# Reading an antibody interface on a BrnT family toxin

A leucine in one loop of this bacterial BrnT family toxin offers a binder both a hydrophobic side chain and a backbone free to hydrogen-bond. Our binder is an antibody Fv whose CDR-H3 pairs with that backbone.

Target: MNHLTFEWDSAKDASNLMKHGVSFSEAKTVFTDEFARLIADPDHSEDEDRFLLLGTSINSRLLVVCHCIREGEVIRVISARKADKRERKVYEGYRNA

Starting design: VH: QVQLVQSGAEVKKPGASVKVSCKASGYNLIHTRMHWVRQAPGQRLEWMGWILPSGGSIRYSQKFQDRVTITRDTSTTTAYMELSSLRSEDTAVYYCALMSLMITKPRFDIWGQGTMVTVSS VL: DIVMTQSPDSLAVSLGERATINCKSSQSLVYSYIEKNYLAWYQQKPGQPPNLLIYWASTRASGVPDRFSGSGSGTDFTLTISSLQAEDVAVYYCHQSYSSLTTFGGGTKVEIK

This is the structural model for those sequences.
Amino acid sequence: MNHLTFEWDSAKDASNLMKHGVSFSEAKTVFTDEFARLIADPDHSEDEDRFLLLGTSINSRLLVVCHCIREGEVIRVISARKADKRERKVYEGYRNA
Amino acid sequence: QVQLVQSGAEVKKPGASVKVSCKASGYNLIHTRMHWVRQAPGQRLEWMGWILPSGGSIRYSQKFQDRVTITRDTSTTTAYMELSSLRSEDTAVYYCALMSLMITKPRFDIWGQGTMVTVSS
Amino acid sequence: DIVMTQSPDSLAVSLGERATINCKSSQSLVYSYIEKNYLAWYQQKPGQPPNLLIYWASTRASGVPDRFSGSGSGTDFTLTISSLQAEDVAVYYCHQSYSSLTTFGGGTKVEIK
């Protein structure tokens, strides 16, 4: 079994929960979804290579998790939100196709 | 830089099993699936299945699901494809190939060199 | 599963002439989020693994000559070789990665006439 290590800023976690209703503790569980897809930001060049992971959390919510991969294969969670209707349709099409 | 190195050619009798290995080198496969694709001589490419080495999730082609088993060894970054109850029509080159989960990279970027499996009496 | 149907099965074309290969999928390959077709084309020569030519239906992979072009959207796709060269003799495959159960077309063998 592979070991995934996560980190995040606690103040950003709190802000994300207030703003989006998603804690980073929930967001990290999306990384265990076998049907998850990586959706790149339109422009990665402004920061570390950022990724958007679209997948289902342990609370059965479809989320988009913004993260980057730090040295030593540590996943830094940056933000998380619920998927919109377009993203849900894409995910469900992938899962059921 | 990523390379896929497969195990060597095999000769098998009908009814036996074969296990082909594919070792990845060059590294971070966190969001990358390893796929297996075969090709009988003069025939089309046939997708067999994939494994996500980091999490161990697996999918099989409907055609092969009853006879194929894909596994991994995360300590050596190696995936394995085992095909059981071999028939002469399973004579083929077996490839491993990588595809990122990245929605912007919907293609096989890296292929192994292929492993010839010959099934004959 | 998404069924990929190529035509023709084989094609003989004179050097310097146009070769056209068609591919149809049983459902749309457009990923709404990025509005791209998850269709790729591969070239395969004897004894070699497939080599990527085109992805996103129309984007040439690095190092692929300009004579190769892809077109189409949704369910209907075309690979065009505008001026066939001797080294283009190969089998060509379309491939969908829209589904996690990815599939190939049946292939099109291209030969010199």

Every structure and outcome here is a computational prediction, with no laboratory measurement behind it. Numbering is sequential along each chain. Binder residues carry VH or VL, and all others belong to the target. Each variant is compared with the incumbent, the best design so far.

## 1. VH T104I

VH T104, in CDR-H3, makes no lasting contact with the target. With isoleucine here, predicted affinity is lower. The complex cannot be modelled confidently, so contacts offer no explanation, though the loop may prefer a polar side chain. The starting design remains the incumbent.

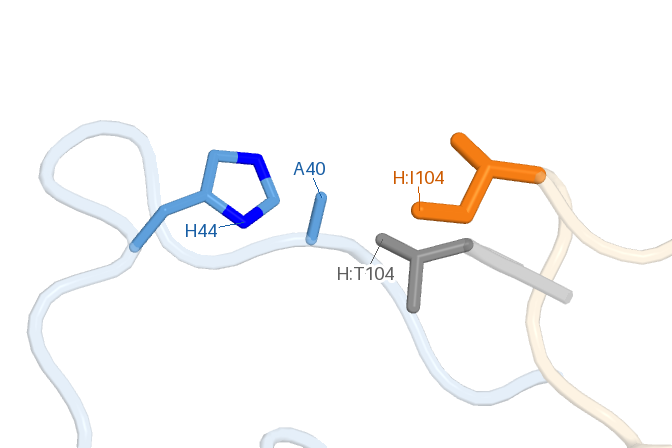
VH T104I near target A40 and H44, with the old side chain gray, the new one orange and target residues blue. Each close-up shows one of several predicted models, with close polar atoms joined by dashes; a bond that most other predictions lack is treated as absent in the text.

## 2. VH I103L

VH I103 lies against target L38 and I39 and forms a backbone hydrogen bond with L38. The swap to leucine is predicted to be harmful and is dropped. No reliable binding arrangement emerges. Isoleucine branches next to the backbone and favors an extended chain, which may suit this strand-like pairing.

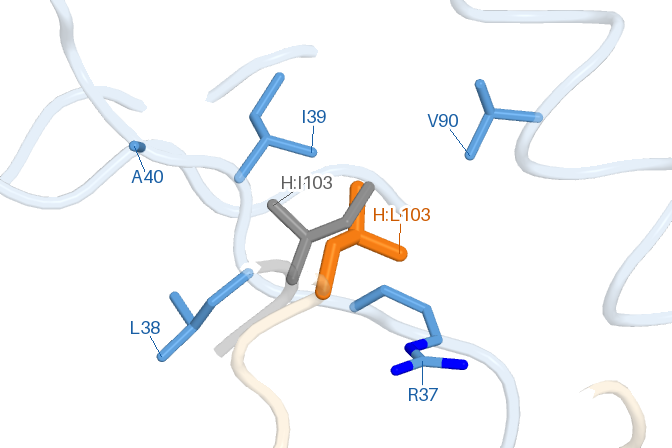
VH I103L beside target R37, L38, I39, A40 and V90.

## 3. VL S99K

In CDR-L3, VL S99 touches target A97 and hydrogen-bonds to its backbone. Predicted affinity is probably lower with lysine, and the incumbent stays. The variant's placement is uncertain, but a long, charged side chain would plausibly struggle to replace a short hydroxyl contact.

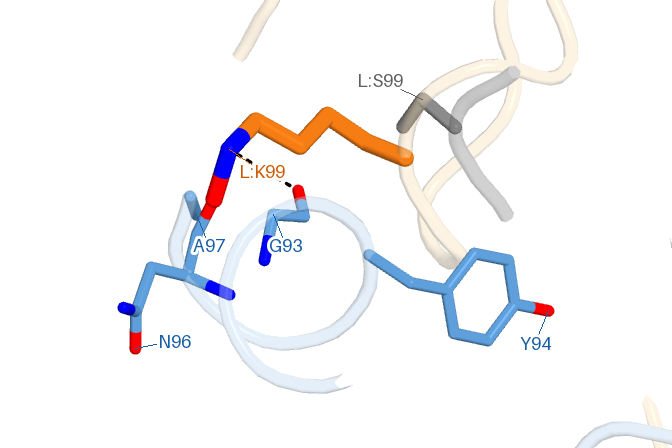
VL S99K with target G93, Y94, N96 and A97.

## 4. VL Y98N

VL Y98, also in CDR-L3, only grazes target G93 and Y94. Asparagine is predicted to be helpful, and this variant becomes the incumbent. VL N98 brushes Y94 and A97 just as lightly, so contacts do not explain the gain. Perhaps a smaller side chain lets the loop settle more easily.

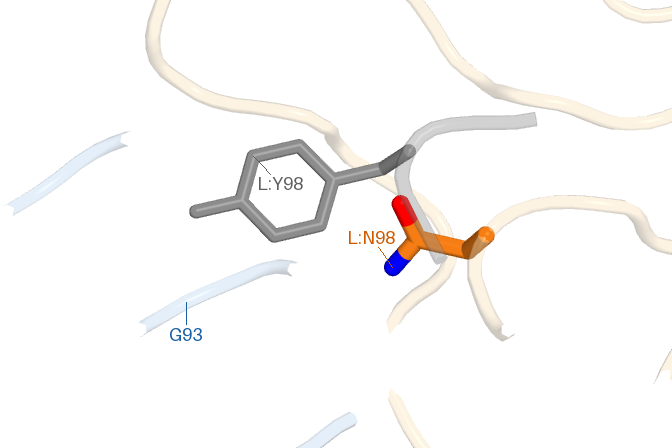
VL Y98N near target G93.

## 5. VH P106R

VH P106 sits in CDR-H3 without a consistent target contact. Arginine makes predicted affinity much lower and is discarded. No trustworthy model of the complex results. Proline restricts the backbone, so losing it may loosen the loop, and added positive charge may be unwelcome near target R37.

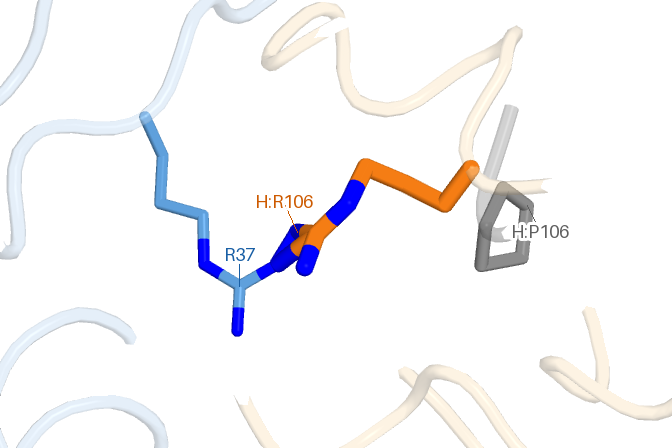
VH P106R with target R37.

## 6. VH M99E

VH M99, early in CDR-H3, has no persistent contact with the target either. Predicted affinity is higher with glutamate, and the edit is carried forward.

VH E99 also stays clear of the target, but the interface shifts. The VH L29 backbone gains a hydrogen bond to target E73, and VL Y31 gains one to the V90 backbone. Packing is lost between VH L101 and L38, VL Y31 and R37, and VL Y33 and I39. The benefit seems indirect, possibly from offsetting positive charge around CDR-H3.

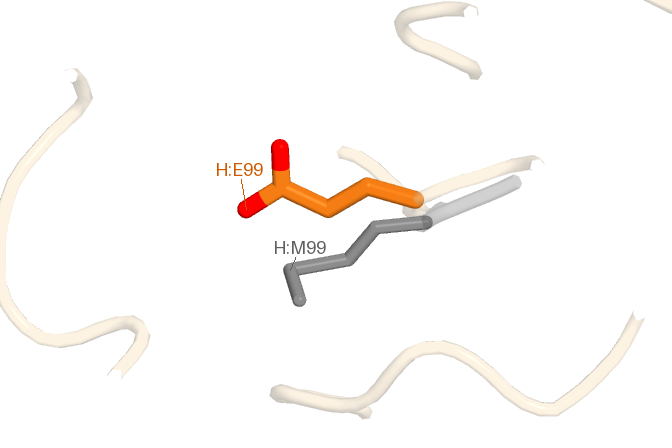
VH M99E, with no target residue close enough to draw.

## 7. VL Y31A

VL Y31, in CDR-L1, now rests against target V90 and Y94 and hydrogen-bonds to the V90 backbone. Cutting it back to alanine is predicted to be harmless, though no improvement, so tyrosine stays. VL A31 keeps no regular contact, which suggests that the ring's interactions add little net benefit in this incumbent.

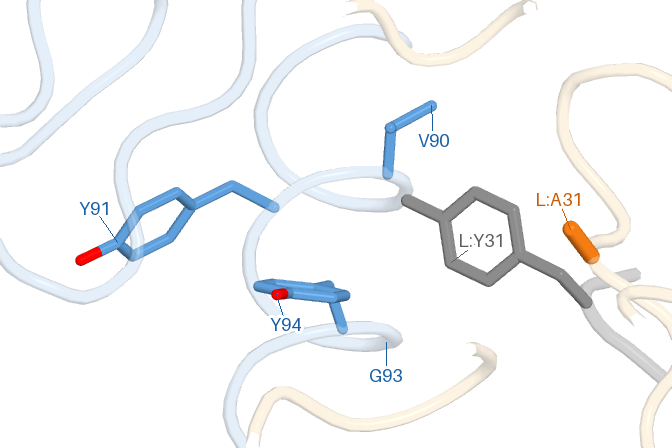
VL Y31A facing target V90, Y91, G93 and Y94.

## 8. VH I30R

VH I30, in CDR-H1, nestles among target F31, I69, E73 and I75. Predicted affinity is far lower with arginine, and the incumbent stands. The variant has no dependable docked structure. Although E73 offers an opposite charge, the patch is mostly hydrophobic, and burying arginine there is probably costly.

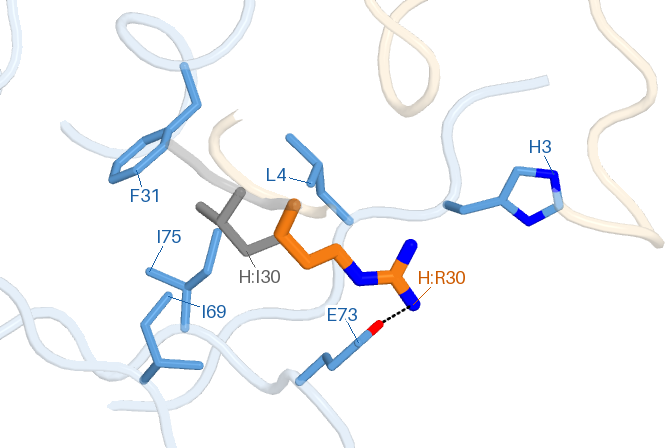
VH I30R among target H3, L4, F31, I69, E73 and I75.

## 9. VH S57K

VH S57, in CDR-H2, makes only glancing contact with target T32 and E34. Lysine is predicted to be harmful and is not kept.

VH K57 lies against E34 without forming a salt bridge. VH S54 gains contact with target F31, and VH R107 approaches the like-charged R37. Meanwhile VH I30 loses F31, VH T74 loses H3, and the hydrogen bond from VH L29 to E73 disappears. The longer side chain may nudge the heavy chain out of its better fit.

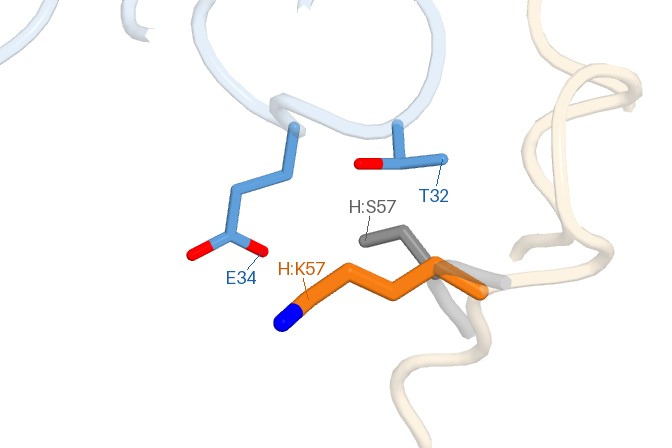
VH S57K beside target T32 and E34.

## 10. VH S100T

VH S100, in CDR-H3, does not reliably reach the target. With threonine, predicted affinity is essentially unchanged, and serine is retained. VH T100 just skims target R37, so the extra methyl group apparently fits without contributing much.

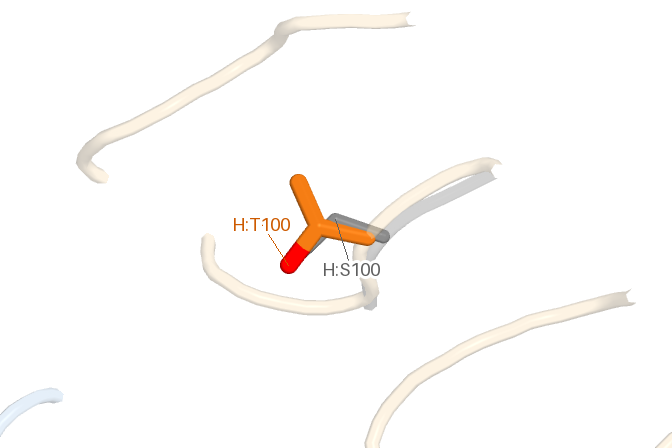
VH S100T, with no target residue within drawing distance.

## 11. VH M102D

VH M102 sits against target L38, between the CDR-H3 residues that pair with its backbone. The edit to aspartate is predicted to be helpful and gives a new incumbent.

VH D102 still touches L38, so this contact does not require a hydrophobic side chain. VL Y33 gains contact with target K89, VH R107 moves near R37, and VH L29 loses its hydrogen bond to E73. These shifts do not clearly explain the gain. One possibility is that negative charge eases repulsion between the binder's basic residues and target R37.

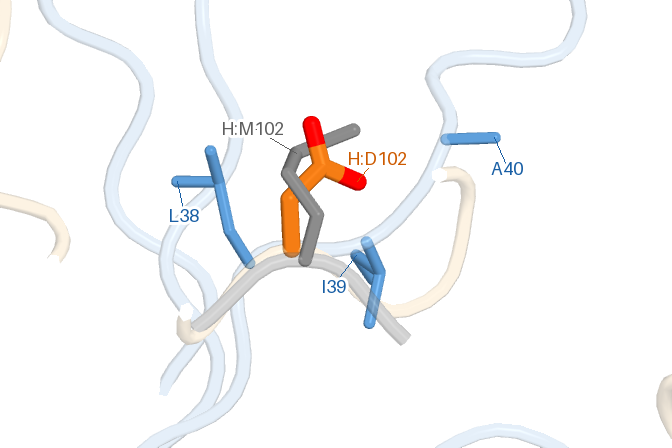
VH M102D alongside target L38, I39 and A40.

## 12. VL Y31I

In this incumbent, VL Y31 leans on target G93 and Y94. Isoleucine leaves predicted affinity lower and is set aside.

VL I31 holds no stable contact. VL Y33 trades target K89 for I39 and a hydrogen bond to the A40 backbone, while VL S100 gains F35. VH S54 loses L4, and VH R33 moves away from R37. Since alanine was tolerated, losing the ring is an incomplete explanation. Branching may disturb CDR-L1, or the ring may matter more now that VH D102 is present.

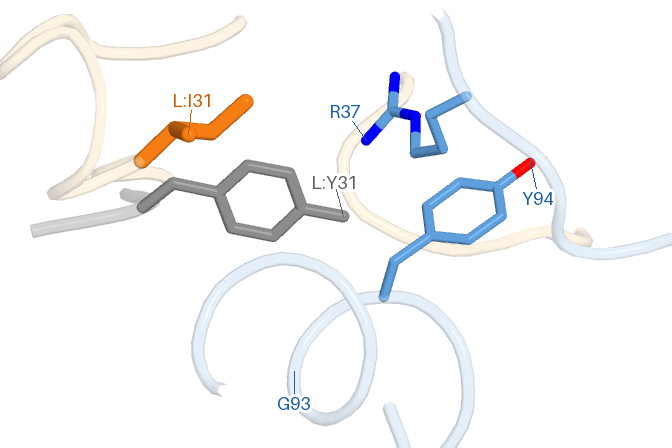
VL Y31I with target R37, G93 and Y94.

## 13. VH I30L

VH I30 still contacts target F31, I69, E73 and I75. Leucine, its isomer, is predicted to be harmful, so isoleucine stays. VH L30 keeps I69, E73 and I75 but misses F31. Together with the arginine result, this suggests that the patch selects for shape as well as hydrophobicity.

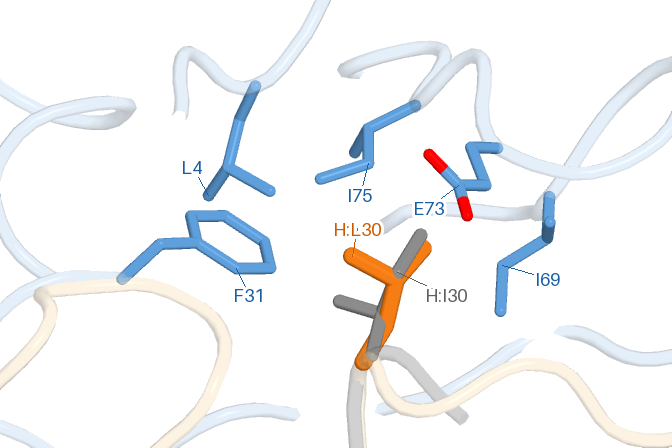
VH I30L among target L4, F31, I69, E73 and I75.

## 14. VH P106R

This edit returns on an incumbent that now carries VH E99 and VH D102, with VH P106 still making no sustained target contact. Predicted affinity is again far lower, and proline is kept. Once more the complex cannot be placed with confidence. The added acidic residues do not rescue arginine, which is consistent with proline shaping the loop.

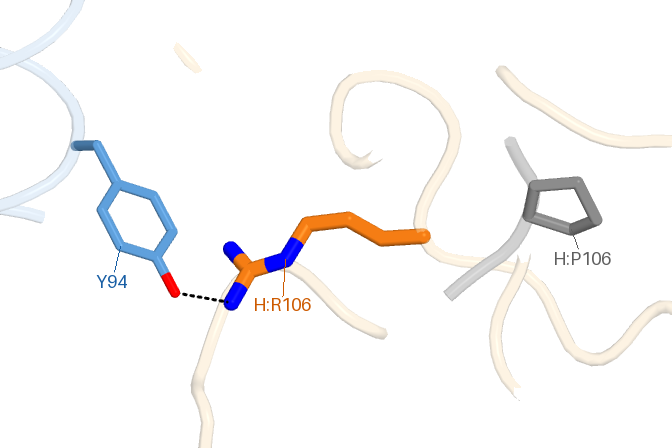
VH P106R with target Y94.

## 15. VH S54I

VH S54, in CDR-H2, touches target L4. With isoleucine, predicted affinity is lower, and the incumbent is unchanged. VH I54 reaches both L4 and F31, and VH R107 gains Y94, so the new contacts do not account for the loss. A bulky, branched residue may strain this turn.

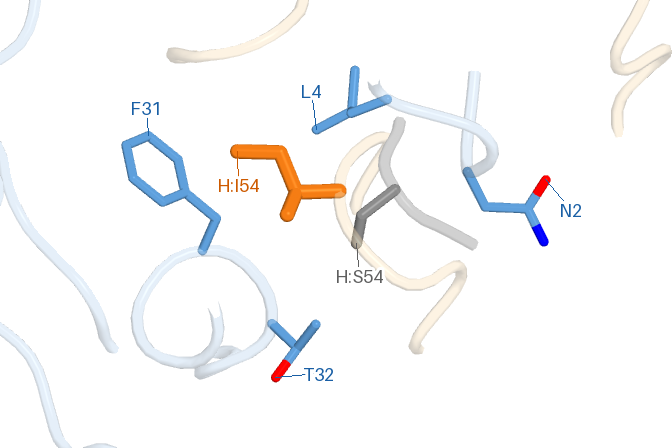
VH S54I near target N2, L4, F31 and T32.

## What the predictions favor

The best design combines VL Y98N, VH M99E and VH M102D. Its predicted affinity is far higher than that of the starting design, and its interface is modelled with moderate confidence.

Final design: VH: QVQLVQSGAEVKKPGASVKVSCKASGYNLIHTRMHWVRQAPGQRLEWMGWILPSGGSIRYSQKFQDRVTITRDTSTTTAYMELSSLRSEDTAVYYCALESLDITKPRFDIWGQGTMVTVSS VL: DIVMTQSPDSLAVSLGERATINCKSSQSLVYSYIEKNYLAWYQQKPGQPPNLLIYWASTRASGVPDRFSGSGSGTDFTLTISSLQAEDVAVYYCHQSNSSLTTFGGGTKVEIK

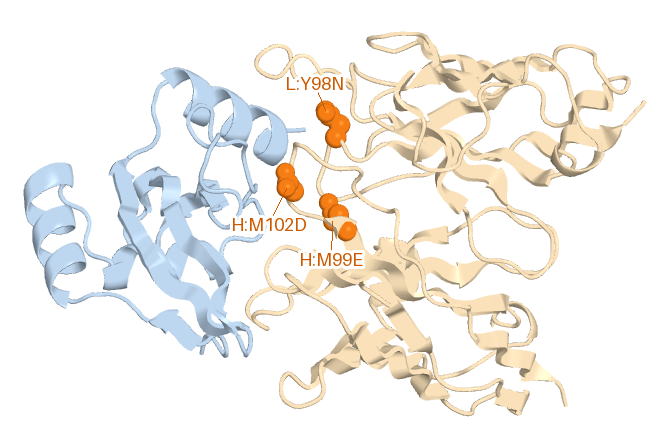
The whole final complex, with the target pale blue, the binder pale orange and side chains that differ from the start as orange spheres.

At the center, target L38 pairs with the backbone of VH L101 and VH I103. The predictions favor isoleucine at VH 103, against target R37 and I39, and at VH 30, against F31, I69, E73 and I75. Even leucine is a poor substitute at either position.

Around this core, VH H31 hydrogen-bonds to target H67, VH R33 hydrogen-bonds to Y94 and the E34 backbone, and VH R59 forms a salt bridge with E34. VL Y33 covers R86, K89 and V90. These binder residues were never edited, so their importance is inferred from the modelled contacts alone.

The predictions also favor acidic residues at VH 99 and VH 102, proline at VH 106, and small polar side chains at VH 54, VH 57, VH 104, VL 98 and probably VL 99. VL 31 fares better with tyrosine than isoleucine, although alanine was tolerated. Avoid adding lysine or arginine at the positions tried, even beside an acidic target residue, and do not assume that extra hydrophobic contact raises predicted affinity.